The target was a BrnT family toxin from Alphaproteobacteria, the toxin component of a bacterial toxin–antitoxin pair. Its binding site consisted mostly of loops, together with a helical segment near the C terminus, and the binder was a 115-residue nanobody (VHH).

Target sequence: MAAKFEWDCEKARLNFRKHGVTLEAACDAVLDPFRVERIDDRFDYGEERLQIIGANSEDLLFVVTIAHAEDHYRIISARRANRKERAEYRGES

Starting nanobody sequence: QLQLVESGGGLVQAGGSMRLSCAASRNTAGFIMGWHRQAPGKQRELVAKIYLGNTTYADSVKGRFTISRDNTKNTVYLQMNSLKVEDTAVYYCAALDFDTLQDYWGQGTQVTVSS

Computed backbone of the complex, before any changes:
Amino acid sequence: MAAKFEWDCEKARLNFRKHGVTLEAACDAVLDPFRVERIDDRFDYGEERLQIIGANSEDLLFVVTIAHAEDHYRIISARRANRKERAEYRGES
Amino acid sequence: QLQLVESGGGLVQAGGSMRLSCAASRNTAGFIMGWHRQAPGKQRELVAKIYLGNTTYADSVKGRFTISRDNTKNTVYLQMNSLKVEDTAVYYCAALDFDTLQDYWGQGTQVTVSS
Repeated sequence: MAAKFEWDCEKARLNFRKHGVTLEAACDAVLDPFRVERIDDRFDYGEERLQIIGANSEDLLFVVTIAHAEDHYRIISARRANRKERAEYRGES
Repeated sequence: QLQLVESGGGLVQAGGSMRLSCAASRNTAGFIMGWHRQAPGKQRELVAKIYLGNTTYADSVKGRFTISRDNTKNTVYLQMNSLKVEDTAVYYCAALDFDTLQDYWGQGTQVTVSS
């Protein structure tokens, strides 16, 4: 069963301008079997968002998403993982 | 090119133990090694991973499962204790080359936990 992704096109364009990462490229990171997932509680968003640290074929990404279902995701933003996030992905704290 | 072969699966009663083995075709010291599982009707999930002695576990298996590695045999193990019916799944060995981000997968081994 293939996963489904959606996003706001305007936000995708702004995300690329800011981070140099397309939301298309983030799809593989969301599906990375080795990914780290956690609840994004940096703010009260009024909805549950997930932080995902996952790899695509080019780099390790930090992706914010809403999981509508096990195989259906709305991608909010994506950027390259920072040093702490890369360590977390490897199992280091 | 890396090949992974799982072994050790089978039928076990709830509360029992089982050890899975994953033999790699070559040295995996620079890889993140992991065990994943897929239960019927569910998506594949990470069970445990190990990189340079650092281990990470899914919450559902913490305290019951232990991942370990024997670099002299190019083999990764999953020791599964206190097994539950909910642990029934096909278990896959996987490797991620962290330098290239290429992943590799075994064919899977069935684990069935009966009540």

Residues were numbered sequentially along each chain, not by an antibody convention. All structures and binding effects were computed, so experiments might show otherwise. Each round modified the parent sequence, meaning the best design up to that point.

Round 1 combined three binder substitutions: Gly34 to Leu in CDR1, Lys49 to Tyr in CDR2 and Ala95 to Val in CDR3. Gly34 and Ala95 had grazed target Phe34, while Lys49 had rested against it and hydrogen-bonded to the backbone of target Phe34 and Tyr89. The set was predicted to underperform the parent sequence and was dropped. No reliable pose emerged; crowding or lost hydrogen bonds could have been responsible.

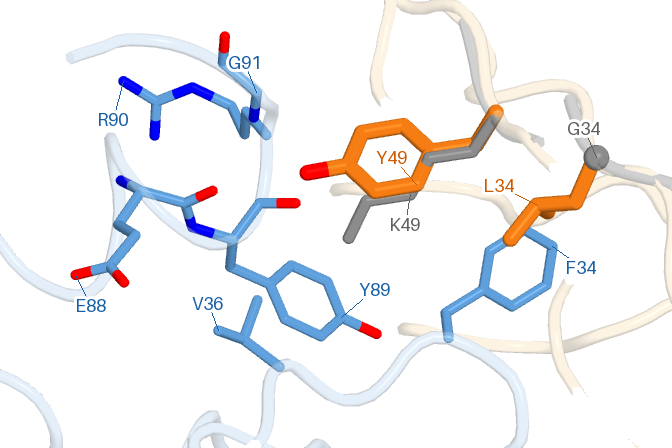
Lys49 to Tyr and Gly34 to Leu are overlaid on the earlier pose, with old side chains gray, new ones orange and target residues, including Phe34 and Tyr89, blue. Only one of the repeated predictions is pictured each time, with dashes for its possible hydrogen bonds; a bond that most other predictions lack is treated as absent in the text.

Round 2 changed CDR3 Phe98, which had contacted target Leu60, Tyr89 and Arg90, to Met. The model suggested much higher affinity, and the variant became the parent sequence. Met98 retained only Tyr89, while binder Leu46 gained contact with target Phe34, and binder Leu101 with target Glu58. A flexible side chain may have let the surrounding interface settle better than a rigid ring did.

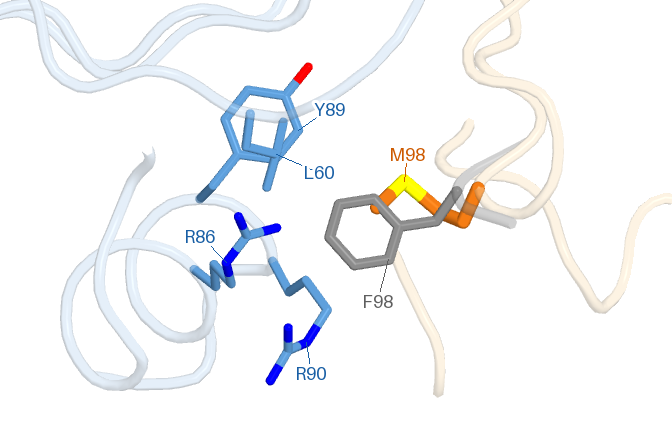
Phe98 to Met is shown with target Leu60, Tyr89 and Arg90.

In round 3, binder Gly34, lightly touching target Phe34, became Ile. Predicted binding weakened greatly, and Gly was kept. The variant could not be placed with confidence, perhaps because a branched side chain did not fit so near the target's ring.

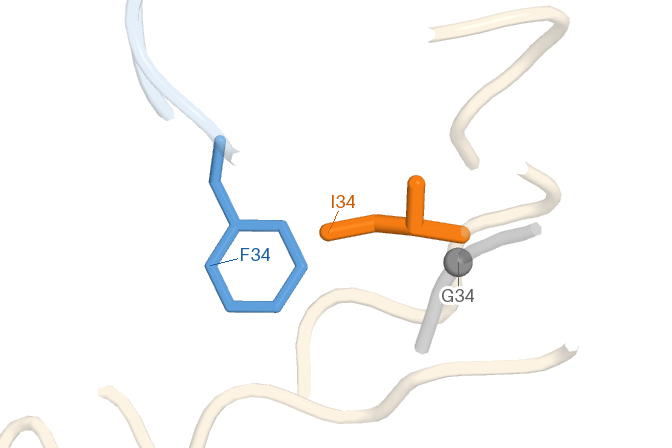
Gly34 to Ile is shown beside target Phe34.

Round 4 substituted Gly for binder Lys49, the hydrogen-bond donor to the backbone of target Phe34 and Tyr89. The variant was expected to be far less able to bind and was discarded. Its binding mode was uncertain, consistent with the long lysine side chain having tied together two separate segments of the target.

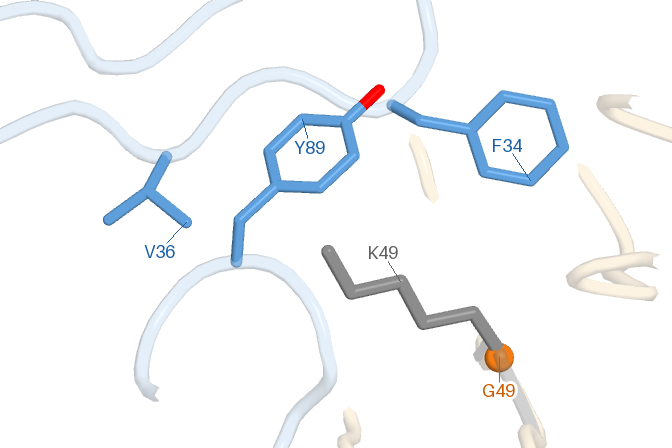
Lys49 to Gly is overlaid on the earlier pose near target Phe34, Val36 and Tyr89.

Round 5 changed CDR3 Ala94, which lay against target Phe34, to Tyr. This yielded a binder predicted to grip much less firmly, so Ala stayed. No dependable complex was obtained, and a second aromatic ring probably competed for the space that target Phe34 occupied.

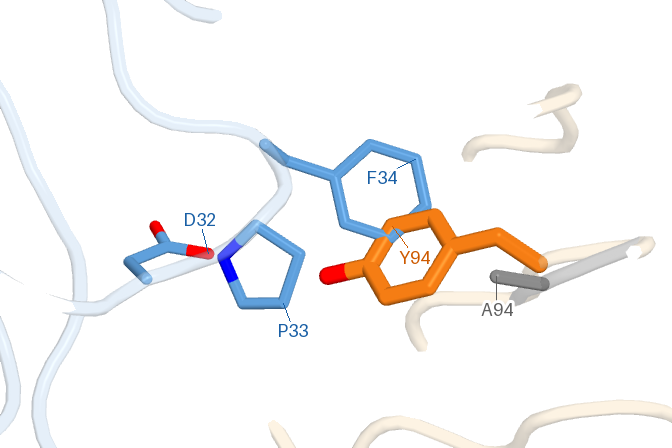
Ala94 to Tyr is overlaid on the earlier pose near target Asp32, Pro33 and Phe34.

Round 6 took CDR3 Leu101, in contact with target Ala55, Glu58 and Asp59, to Gln. The substitution fell far short of the parent sequence in the predictions and was not retained. Gln101 kept Ala55 but otherwise shifted to target Asn56 and Ser57. Although this loop was largely polar, it appeared to prefer a hydrophobic partner to an amide.

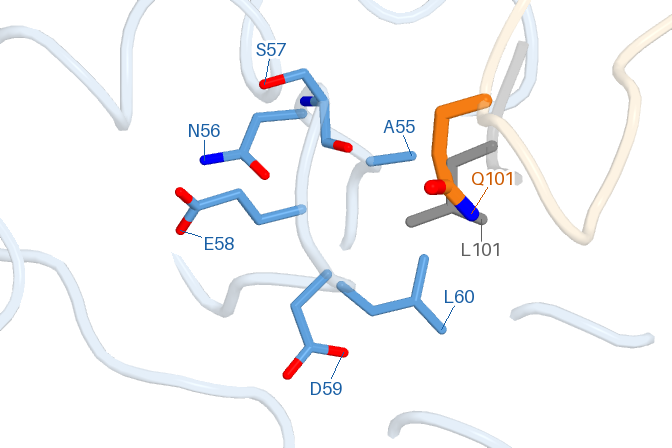
Leu101 to Gln is shown with target Ala55 through Leu60.

In round 7, CDR2 Tyr51, which leaned on target Arg90, became Leu. Modelled affinity was lower than before, and Tyr was kept. Leu51 still reached Arg90, suggesting that a flat aromatic face suited the arginine better than an aliphatic branch.

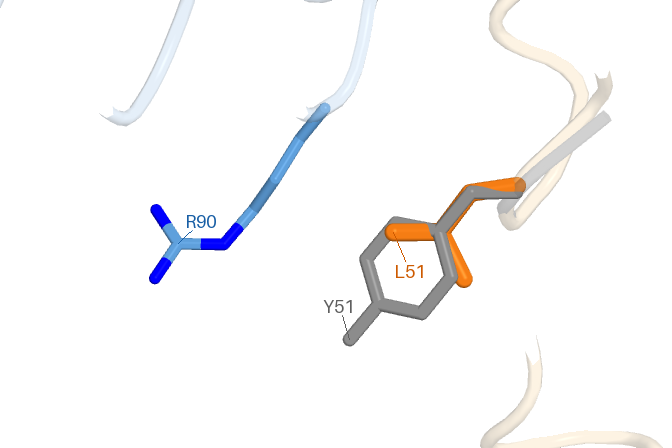
Tyr51 to Leu is shown beside target Arg90.

Round 8 changed binder Gly34, at the edge of contact with target Phe34, to Val. Computed binding was sharply weakened, and the parent sequence stood. Val34 pressed against that ring, but binder Leu46 and Lys49 lost their packing with it, and binder Asn54 lost target Gly91. The added bulk seemingly displaced more useful contacts.

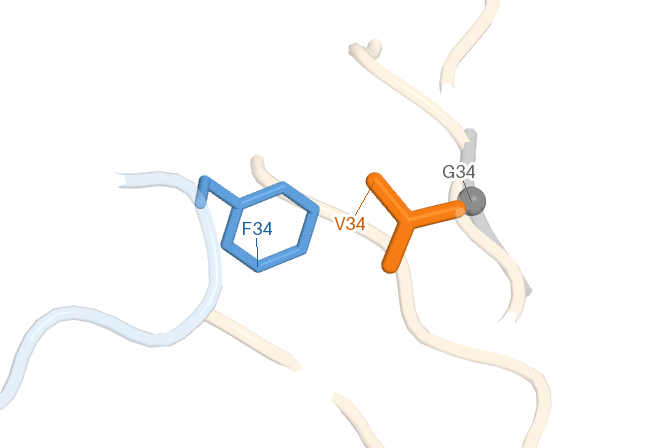
Gly34 to Val is shown beside target Phe34.

Round 9 changed CDR2 Thr56, which brushed target Gly91, to His. The variant was predicted to be less able to bind and was set aside. His56 made no persistent target contact, although losing so marginal an interaction did not clearly explain the decline.

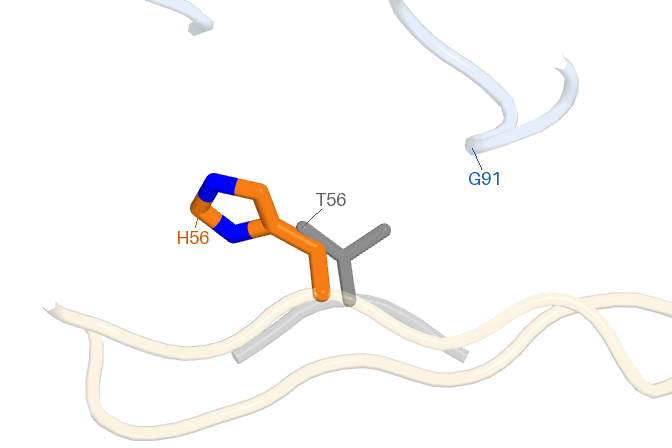
Thr56 to His is shown near target Gly91.

In round 10, CDR1 Ile32, then contacting target Phe34 and Tyr89, became Met. The resulting binder was expected to hold the target more firmly and became the parent sequence. Met32 kept both contacts and added target Arg90, while binder Leu46 lost target Phe34. A longer side chain without branching near the backbone may have fitted the two aromatic rings more easily.

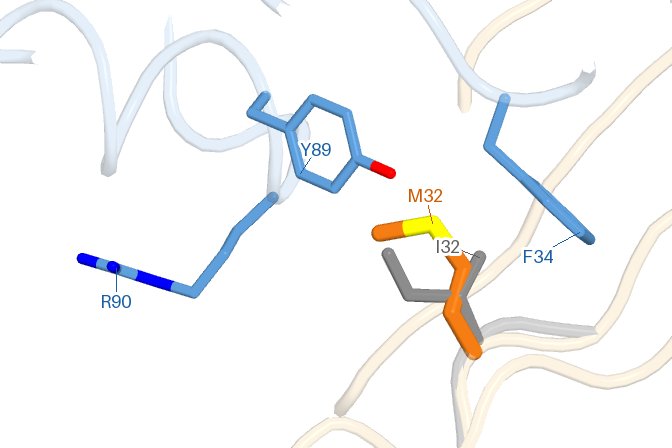
Ile32 to Met is shown with target Phe34, Tyr89 and Arg90.

Round 11 combined binder Met32 to Leu, Leu52 to Arg in CDR2 and Asp103 to Tyr in CDR3. Met32 had touched target Phe34, Tyr89 and Arg90, Leu52 had lacked a stable partner, and Asp103 had skimmed target Pro33. The set was predicted to outperform the parent sequence, and all three substitutions were carried forward. Tyr103 hydrogen-bonded to target Asp32 and packed against Asp32, Pro33 and Phe34. Leu32 gave up target Arg90, Arg52 remained unengaged, and binder Leu46 regained target Phe34. Replacing a carboxylate near target Asp32 with an aromatic hydrogen-bond donor was a plausible benefit, but it was not tested alone.

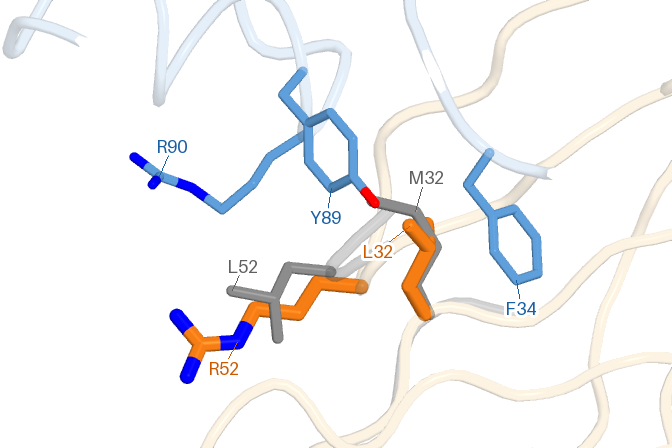
Met32 to Leu and Leu52 to Arg are shown with target Phe34, Tyr89 and Arg90.

Round 12 combined binder Tyr51 to Arg, Thr56 to Ile and Ala95 to Val. Tyr51 had rested on target Arg90, while Thr56 and Ala95 had grazed target Gly91 and Phe34, respectively. The model suggested much lower affinity, and the set was dropped. Arg51 formed a salt bridge with target Glu92 but lay against the likewise positive Arg90. Ile56 packed against target Gly91, and Val95 remained peripheral. Charge repulsion may have contributed, though the three effects could not be separated.

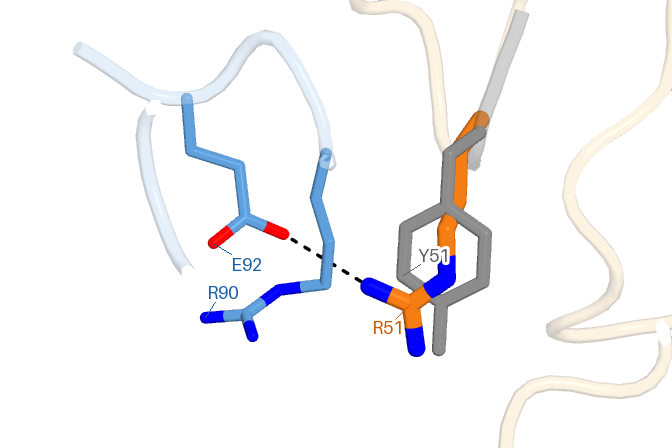
Tyr51 to Arg is shown with target Arg90 and Glu92.

Round 13 changed binder Arg52, which had no lasting target contact, to Gly. Predicted binding was essentially unchanged, and the parent sequence kept Arg. Gly52 was equally unengaged, suggesting that Arg52 had added little in round 11.

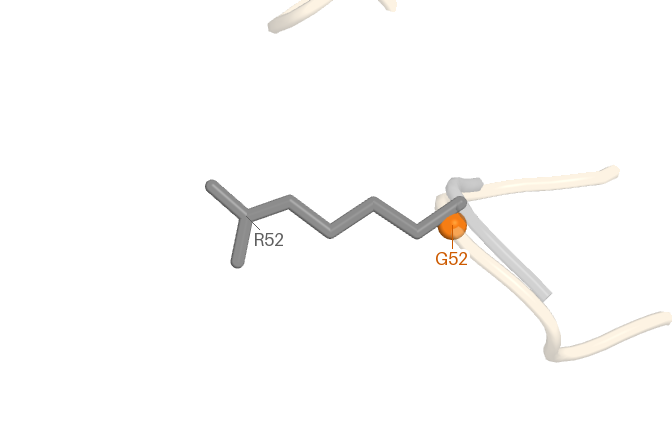
Arg52 to Gly is shown with no target residue near enough to draw.

Round 14 combined binder Leu32 to Ile, Asn54 to Lys and Ala95 to Tyr. Leu32 had contacted target Phe34 and Tyr89, Asn54 in CDR2 had met target Gly91 and Glu92, and Ala95 had scarcely reached target Phe34. The variant was expected to be far less able to bind and was discarded. Lys54 lost Glu92, the other two positions kept their contacts, and binder Tyr103 gained a hydrogen bond to the backbone of target Phe34. These modest changes neither explained so large a decline nor singled out one substitution.

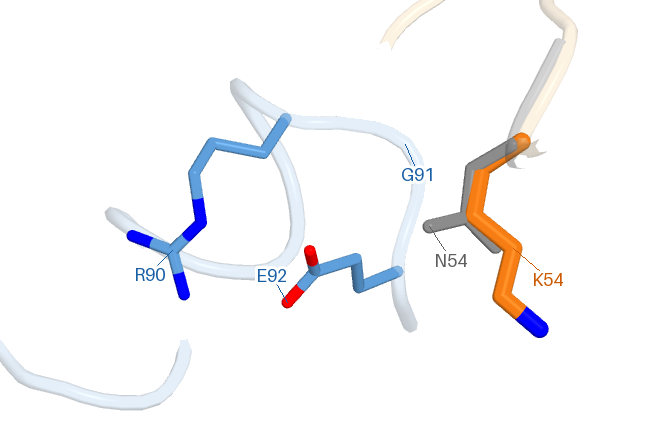
Asn54 to Lys is shown with target Arg90, Gly91 and Glu92.

Round 15 returned binder Met98, now touching target Tyr89 and Arg90, to Phe. The modelled grip was less firm, so Met stayed. Phe98 touched the same two residues, so the preference, which agreed with round 2, presumably reflected shape or flexibility.

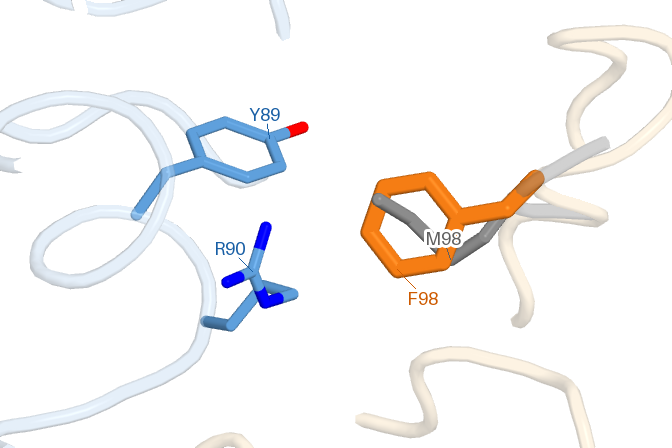
Met98 to Phe is shown with target Tyr89 and Arg90.

In round 16, binder Leu101, then lying along target Ser57, Glu58 and Asp59, became Phe. The substitution was predicted to roughly match the parent sequence, which was retained. Phe101 additionally reached target Ala55 and Leu60, while binder Tyr103 lost its packing against target Asp32. Either hydrophobic residue appeared acceptable, with gains and losses possibly cancelling.

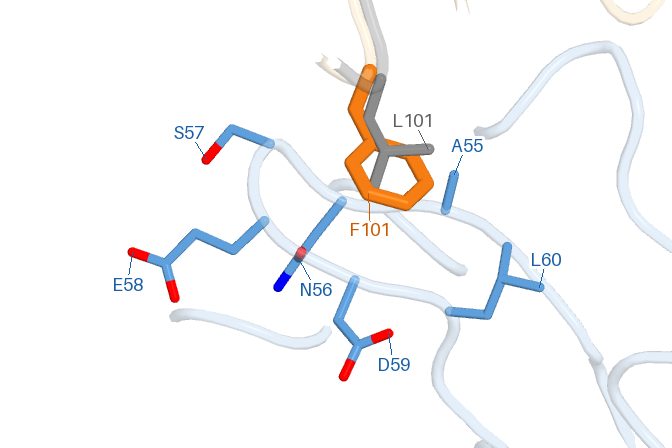
Leu101 to Phe is shown with target Ala55 through Leu60.

The best design overall came from round 11 and differed from the start by Ile32 to Leu, Leu52 to Arg, Phe98 to Met and Asp103 to Tyr. It had a confidently modelled interface and was predicted to bind far better than the starting nanobody.

Final nanobody sequence: QLQLVESGGGLVQAGGSMRLSCAASRNTAGFLMGWHRQAPGKQRELVAKIYRGNTTYADSVKGRFTISRDNTKNTVYLQMNSLKVEDTAVYYCAALDMDTLQYYWGQGTQVTVSS

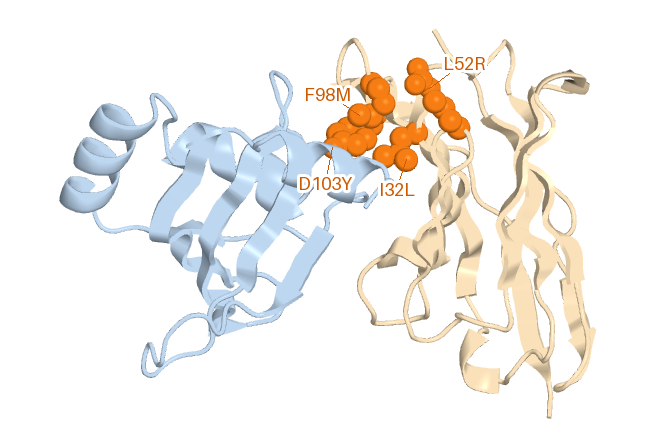
The final complex is shown with the target pale blue, the binder pale orange and side chains that differ from the start as orange spheres.

Overall, the predictions favored a binder that surrounded target Pro33 and Phe34 without crowding them. Binder Leu32, His36, Leu46, Leu96, Tyr103 and Trp105 lined this patch, Gly34 and Ala94 apparently needed to stay small, and Lys49 supplied hydrogen bonds to the target backbone. At target Tyr89 and Arg90, the preferred binder residues were flexible Met98 and aromatic Tyr51, while the target loop around Glu58 favored hydrophobic Leu or Phe at binder position 101. Binder position 52 seemed to matter little. The predictions argued against bulk at binder positions 34 and 94, removal of Lys49, Leu at 51, His at 56, Phe at 98 and Gln at 101, and, less certainly, a positive charge beside target Arg90.